Student: Which surface of the target does this antibody Fv cover?

Tutor: The target is dodecin, a bacterial flavin-binding protein, and the Fv covers a stretch of strand and turn, plus the end of a helix and the loop after it. The structures here are predictions, and every effect on binding is computed from them rather than measured.

Student: The target sequence is: MPTYTVTIVNEHFTQSGEQESSDNIEAWKSAISSAIAIGADQVSHGSPFFGAEVIVTQGKQQLGRYVVSVGATSLKD

The starting Fv is: VH: EVQLVQSGAEVKKPGASVKVSCKASGYTFTDYNMHWVRQAPGQGLEWIGYIDPEKGDMTYRRKFQGRVTMTADTSTSTVYMELSSLRSEDTAVYYCARALLARASRSPFDYWGQGTLVTVSS VL: DVQVTQSPSSLSASVGDRVTITCRSSQSLLDGDGKNLLSWYLHKPGKAPQLLIYEASTRASGVPDRFSGSGSGTDFTLTISSLQPEDFATYYCQQVLTIASTFGQGTKVEIK

The two are predicted to dock like this:
Amino acid sequence: MPTYTVTIVNEHFTQSGEQESSDNIEAWKSAISSAIAIGADQVSHGSPFFGAEVIVTQGKQQLGRYVVSVGATSLKD
Amino acid sequence: EVQLVQSGAEVKKPGASVKVSCKASGYTFTDYNMHWVRQAPGQGLEWIGYIDPEKGDMTYRRKFQGRVTMTADTSTSTVYMELSSLRSEDTAVYYCARALLARASRSPFDYWGQGTLVTVSS
Amino acid sequence: DVQVTQSPSSLSASVGDRVTITCRSSQSLLDGDGKNLLSWYLHKPGKAPQLLIYEASTRASGVPDRFSGSGSGTDFTLTISSLQPEDFATYYCQQVLTIASTFGQGTKVEIK
Repeated sequence: MPTYTVTIVNEHFTQSGEQESSDNIEAWKSAISSAIAIGADQVSHGSPFFGAEVIVTQGKQQLGRYVVSVGATSLKD
Repeated sequence: EVQLVQSGAEVKKPGASVKVSCKASGYTFTDYNMHWVRQAPGQGLEWIGYIDPEKGDMTYRRKFQGRVTMTADTSTSTVYMELSSLRSEDTAVYYCARALLARASRSPFDYWGQGTLVTVSS
Repeated sequence: DVQVTQSPSSLSASVGDRVTITCRSSQSLLDGDGKNLLSWYLHKPGKAPQLLIYEASTRASGVPDRFSGSGSGTDFTLTISSLQPEDFATYYCQQVLTIASTFGQGTKVEIK
């Protein structure tokens, strides 16, 4: 299976790792799911908002970029 | 007994790279993230990042982007941190430190290596 | 990044004294589970740092009873109830609420 590099980055940190996926579509689904999971963890543990850029590469070629946002807002009274 | 044993001191020129190793023993290597922390002379502790030794994913402070690489070799229970494009400001003692909490992205560090002095001088 | 600031930067004390060190965070360290994600370390020259306290008040394994932590939200305190000769060191607080954690600048405790 092809190997992809997934990078998740915002103003505070960069997370980078490799994954094997059957094709580009599966690579994007997995990358986006990982970023959502990070955002869910951040938002559920104190932050009202998480945002990051998700970058997928294959070899040295960048295949594209996504922005992932996770937020929770209180509805008062 | 948990032990983290680091490679020996290094002297480097500006613009070079350094690769520091940290060999772990006494626990299940792949269950705990390994962090890197440095201390420059006369300064406090600075967190660099961590590696998940199971997946090989690395997470690091934005200021090190483009200069830091972390890897793990599960067959030898060893992590490596490589810092490139060295500057005199990178002179520090570099520590590896194990996360207290298994499988956690956010954790204090309960076991530390002995430290590796990296000196960058022209 | 979340900033943590210690006070004082240094102090001198005698064996047997009660010592307190404070750590103040630029934002609350109380997480969604109700835990205060603040840790304390002891660091002696030439040695590795040693974890003393985590989650603001939990003593790490093997840490003597004279070390205690307290506080919530943004304000935290490390207390040494009766200073011993081996306690002369630099102490650091660390926030671990965010993925990119940060340390305080350190407090040097010198024995008179």

How do they meet?

Tutor: With each chain numbered sequentially, heavy-chain M58, Y60 and R62 form backbone hydrogen bonds with target S16, T14 and H12. Heavy-chain T59 and light-chain I99 lie against target F13, while heavy-chain R106 and light-chain D31 meet the helix. Each candidate is compared with the parent, the best design so far.

Student: What happens with heavy-chain Y50S and D57Y together?

Tutor: Predicted binding is unchanged, so the parent stays. Y50 only grazes target Q15, and serine loses that touch. Tyrosine at 57 rests on target G17 just as aspartate does, so the larger ring finds no new partner.

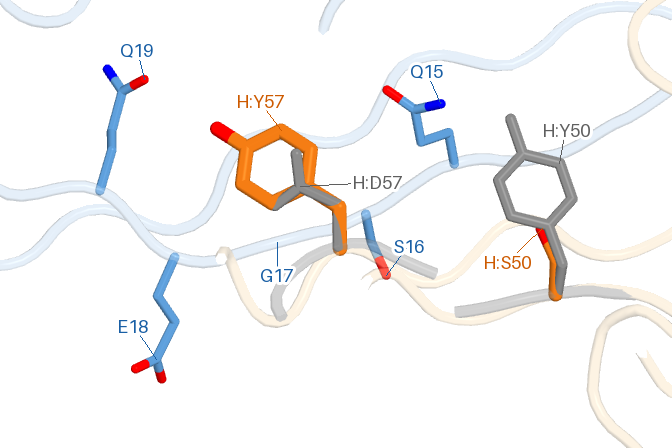
Heavy-chain Y50S and D57Y near target Q15 to Q19, with old side chains gray, new ones orange and target residues blue. Each close-up shows one of several predicted models, with close polar atoms joined by dashes; the description keeps to bonds found in a majority of the models.

Student: And heavy-chain R106E?

Tutor: It leaves predicted binding about the same. Arginine forms a salt bridge with target D41 and hydrogen-bonds to target H45. Glutamate puts a like charge near D41, but still lies against H45 and bonds to target Q42, while the light-chain L97 backbone gains a bond to H45. These changes may offset each other.

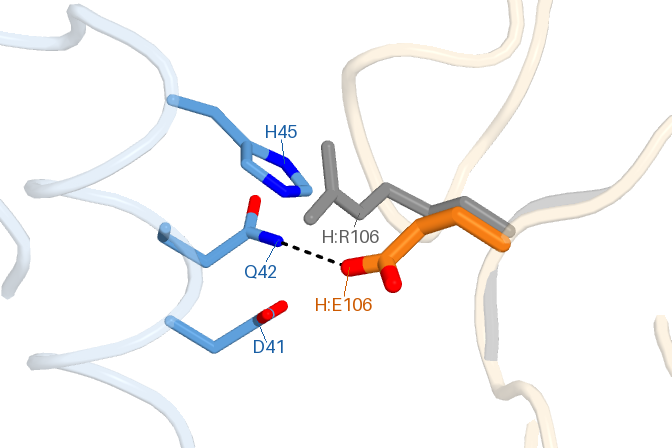
Heavy-chain R106E beside target D41, Q42 and H45.

Student: What about heavy-chain R106T?

Tutor: Again, predicted binding is unchanged. Threonine gives up arginine's bonds and merely brushes target Q42, suggesting that the salt bridge contributes little overall.

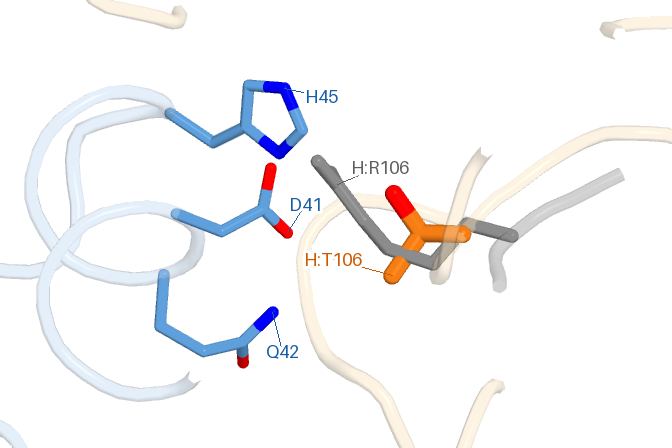
Heavy-chain R106T beside target D41, Q42 and H45.

Student: And heavy-chain R106H?

Tutor: This candidate is expected to bind about as well as the parent. Histidine hydrogen-bonds to target D41 and Q42 and sits against H45, apparently an even trade for arginine's contacts. R106 stays.

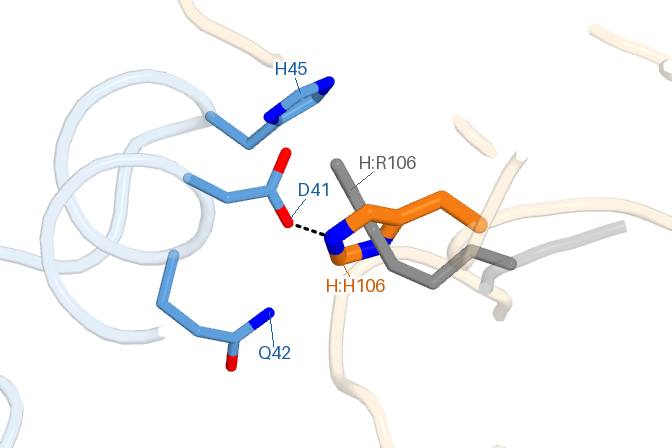
Heavy-chain R106H with target D41, Q42 and H45.

Student: How does heavy-chain D57K with R106K fare?

Tutor: Predicted binding is far weaker. The parent touches target G17 through D57, and D41 and H45 through R106, but this candidate cannot be placed reliably. There are no new contacts to explain the loss, and neither mutation can be blamed alone.

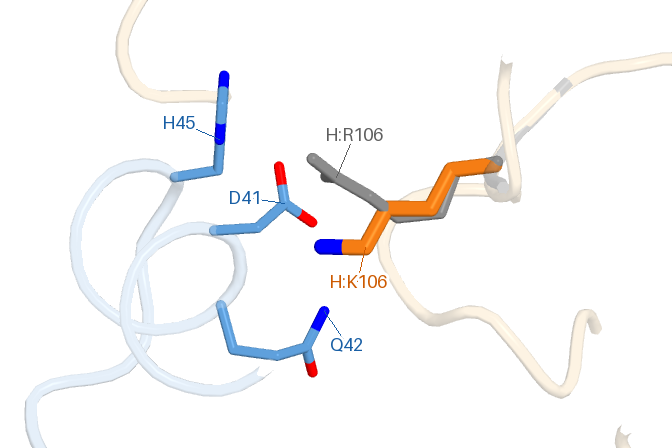
Heavy-chain R106K laid onto the parent's pose, with target D41, Q42 and H45.

Student: What does light-chain D33S do?

Tutor: Predicted binding holds level. This CDR-L1 aspartate only skims target H45, and serine makes no lasting contact, so there seems little to lose.

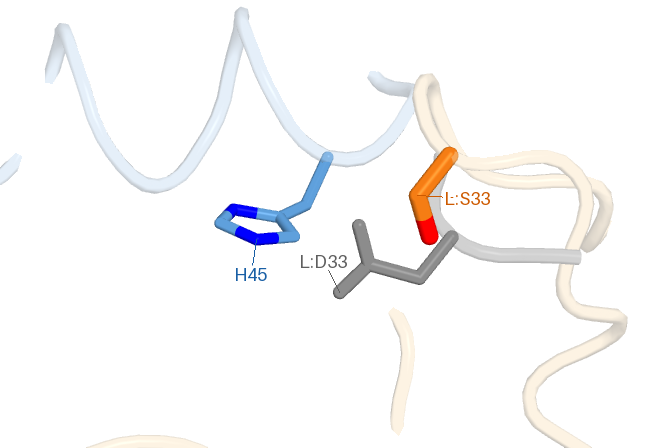
Light-chain D33S near target H45.

Student: And light-chain D33Q?

Tutor: Predicted binding is unchanged here too. Glutamine is longer and neutral, yet skims target H45 just as lightly. The charge appears unimportant, and D33 remains.

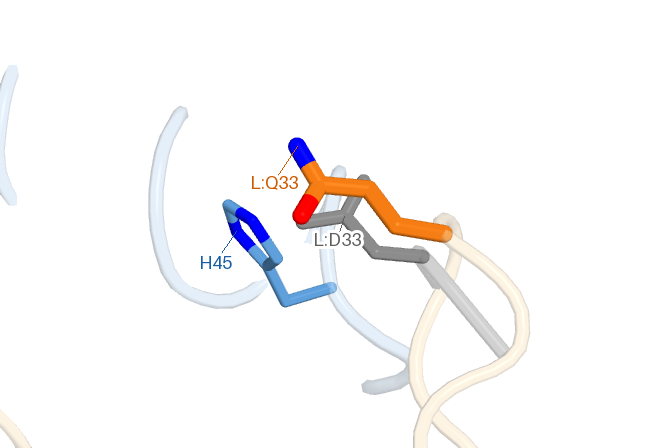
Light-chain D33Q near target H45.

Student: What about heavy-chain D57I?

Tutor: Predicted binding is improved, and this candidate becomes the parent. The CDR-H2 side chain shifts its contact from target G17 to Q15. Glycine offers no side chain, whereas glutamine has methylene groups for isoleucine to lean on. Isoleucine's branched shape also favors strands, which may help beside the backbone pairing.

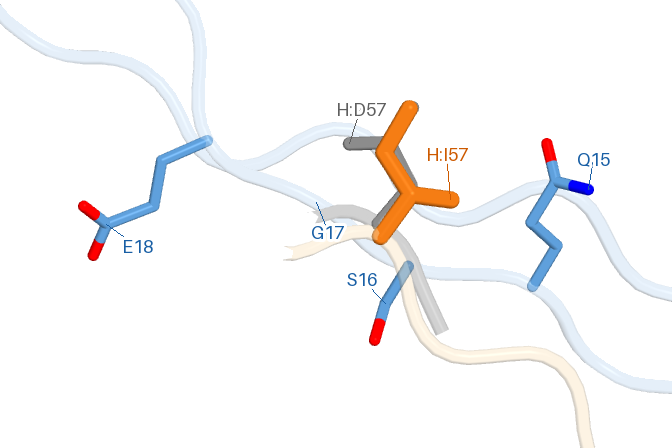
Heavy-chain D57I along target Q15 to E18.

Student: From that parent, how do heavy-chain I57Y and T59H do?

Tutor: The candidate is expected to be a much weaker binder. It replaces both I57, which lies on target Q15, and T59, which touches target F13 and hydrogen-bonds to Q15. No dependable pose emerges. Two rings may crowd the strand; the earlier tolerance of tyrosine at 57 casts suspicion on histidine, but does not isolate it.

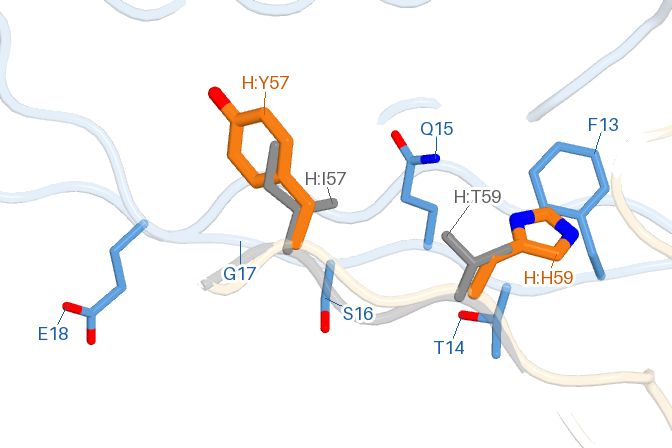
Heavy-chain I57Y and T59H laid onto the parent's pose, along target F13 to E18.

Student: And light-chain I99D?

Tutor: Predicted binding is sharply reduced. In CDR-L3, I99 nestles against target F13 and Q42, spanning strand and helix. With aspartate the complex has no trustworthy arrangement. Plausibly, the mutation removes nonpolar packing and puts a charge where shedding water is costly.

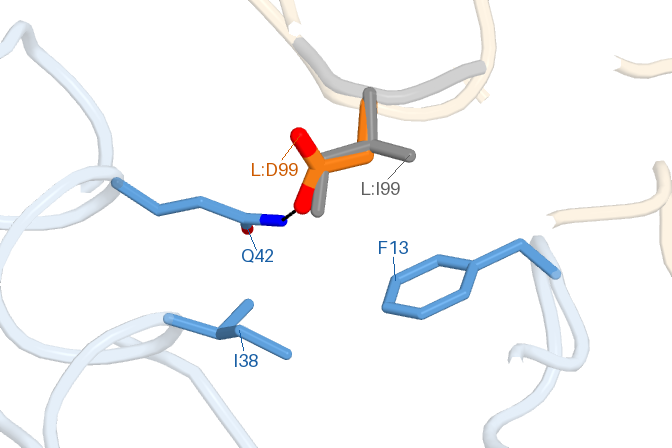
Light-chain I99D laid onto the parent's pose, with target F13, I38 and Q42.

Student: What comes of light-chain L30F?

Tutor: Predicted binding is unchanged. Leucine lightly touches target H45 and G46, and phenylalanine only brushes H45, so the added bulk brings no real packing.

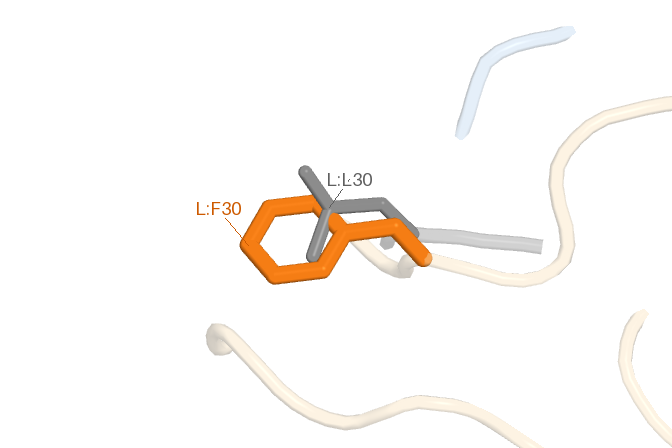
Light-chain L30F, with no target residue close enough to be drawn.

Student: And heavy-chain T59S?

Tutor: Predicted binding is much weaker. Serine keeps the hydrogen bond and packing with target Q15 but loses the contact with target F13. The two side chains differ by just a methyl group, so that methyl's fit against F13 probably matters a great deal.

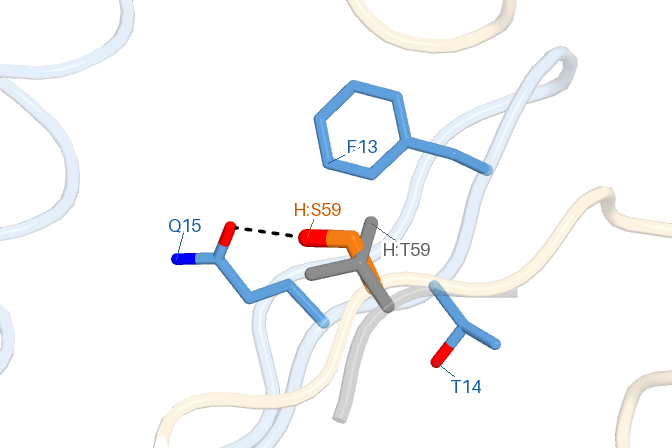
Heavy-chain T59S beside target F13, T14 and Q15.

Student: How about heavy-chain Y50L?

Tutor: Predicted binding matches the parent's. Leucine loses tyrosine's faint touch on target Q15, as serine does, which suggests that this contact is dispensable.

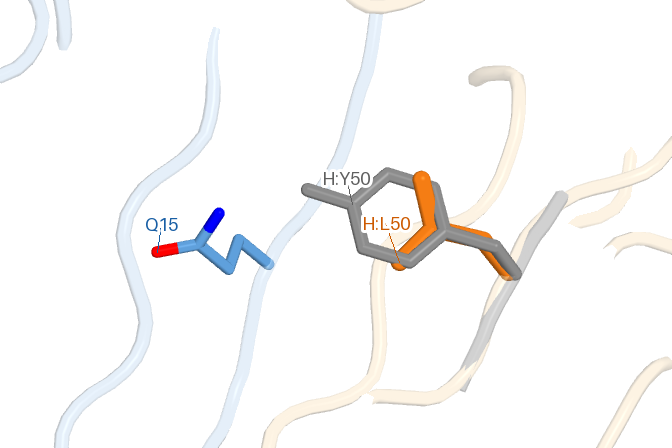
Heavy-chain Y50L near target Q15.

Student: What of heavy-chain G56H with R106S?

Tutor: Together they leave predicted binding unchanged, and neither is kept. Position 56 grazes target S16 and G17 either way. Serine at 106 loses the contacts with target D41 and H45, while light-chain G32 gains a backbone hydrogen bond with target S44, perhaps compensating.

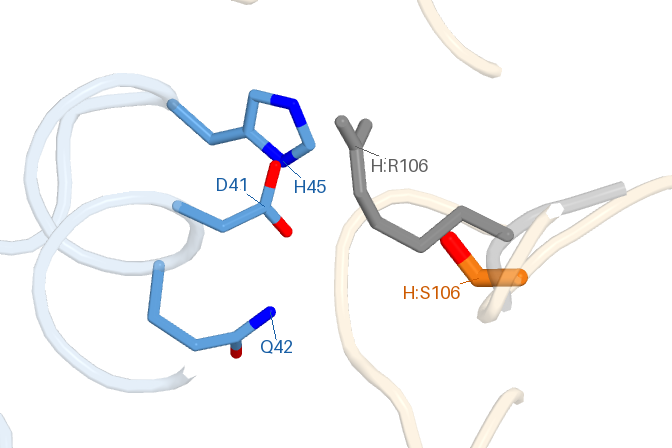
Heavy-chain R106S with target D41, Q42 and H45.

Student: And heavy-chain R106Q with light-chain L97Q?

Tutor: Predicted binding is stronger, and both mutations pass into the parent. Heavy-chain Q106 loses the salt bridge and only brushes target D41, Q42 and H45. Light-chain Q97 keeps leucine's packing against H45, and its amide adds a hydrogen bond to that residue's backbone. Light-chain L37 also settles against H45, and light-chain G32 bonds backbone to backbone with target S44. Since other single mutations at 106 are neutral, Q97 is a plausible contributor, but no candidate separates the two.

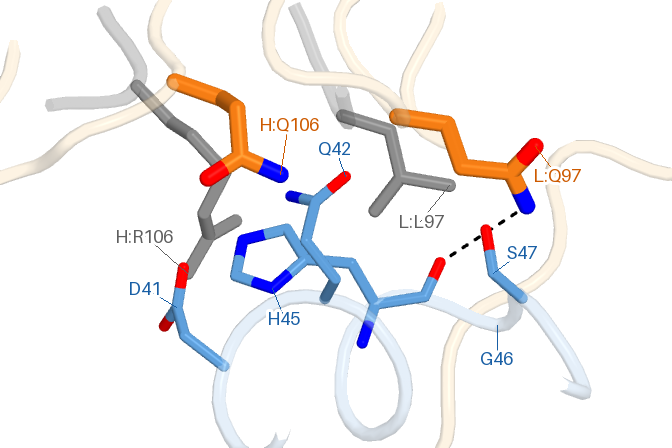
Light-chain L97Q and heavy-chain R106Q with target D41, Q42, H45, G46 and S47.

Student: What does light-chain G32W do?

Tutor: It is expected to give a stronger binder, and it is kept. Tryptophan preserves glycine's backbone bond with target S44 and adds packing against target V43 and S44. Its broad ring probably covers surface at the helix end that glycine leaves open.

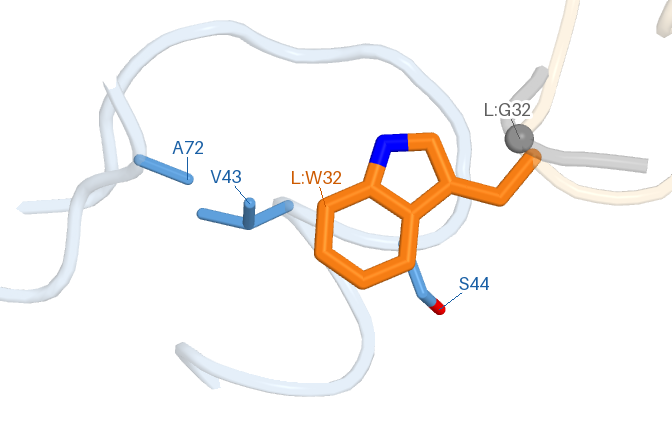
Light-chain G32W with target V43, S44 and A72.

Student: Which design comes out best overall?

Tutor: The one carrying heavy-chain D57I and R106Q with light-chain G32W and L97Q. Its predicted binding is far stronger than the starting Fv's, and its interface is modelled with confidence. In this complex, heavy-chain S105 and Q106 hydrogen-bond to target D41 and Q42, respectively.

Its sequence is: VH: EVQLVQSGAEVKKPGASVKVSCKASGYTFTDYNMHWVRQAPGQGLEWIGYIDPEKGIMTYRRKFQGRVTMTADTSTSTVYMELSSLRSEDTAVYYCARALLARASQSPFDYWGQGTLVTVSS VL: DVQVTQSPSSLSASVGDRVTITCRSSQSLLDWDGKNLLSWYLHKPGKAPQLLIYEASTRASGVPDRFSGSGSGTDFTLTISSLQPEDFATYYCQQVQTIASTFGQGTKVEIK

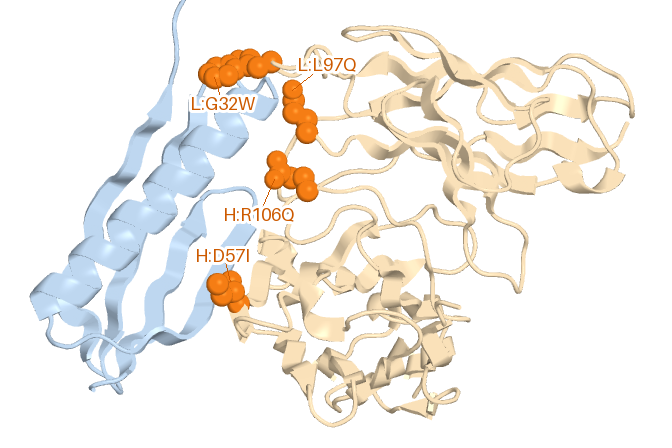
The whole final complex, with the target pale blue, the binder pale orange and side chains that differ from the start as orange spheres.

Student: So what does this target want from a binder?

Tutor: Along the strand, the predictions favor backbone pairing through heavy-chain M58, Y60 and R62, supported by compact, branched side chains. That means isoleucine at heavy-chain 57 against target Q15, threonine at heavy-chain 59 to reach both F13 and Q15, and isoleucine at light-chain 99 against target F13 and Q42.

At the helix end, they favor packing combined with hydrogen bonds to the target's backbone: tryptophan at light-chain 32, and glutamine at light-chain 97 alongside heavy-chain Q106. Heavy-chain 106 needs no salt bridge, and the mutations at heavy-chain 50 and 56 and light-chain 30 and 33 make little difference.

The predictions disfavor lysines together at heavy-chain 57 and 106, and rings together at heavy-chain 57 and 59. The clearest things to avoid lie beside target F13: an aspartate at light-chain 99, or the loss of even a methyl group at heavy-chain 59.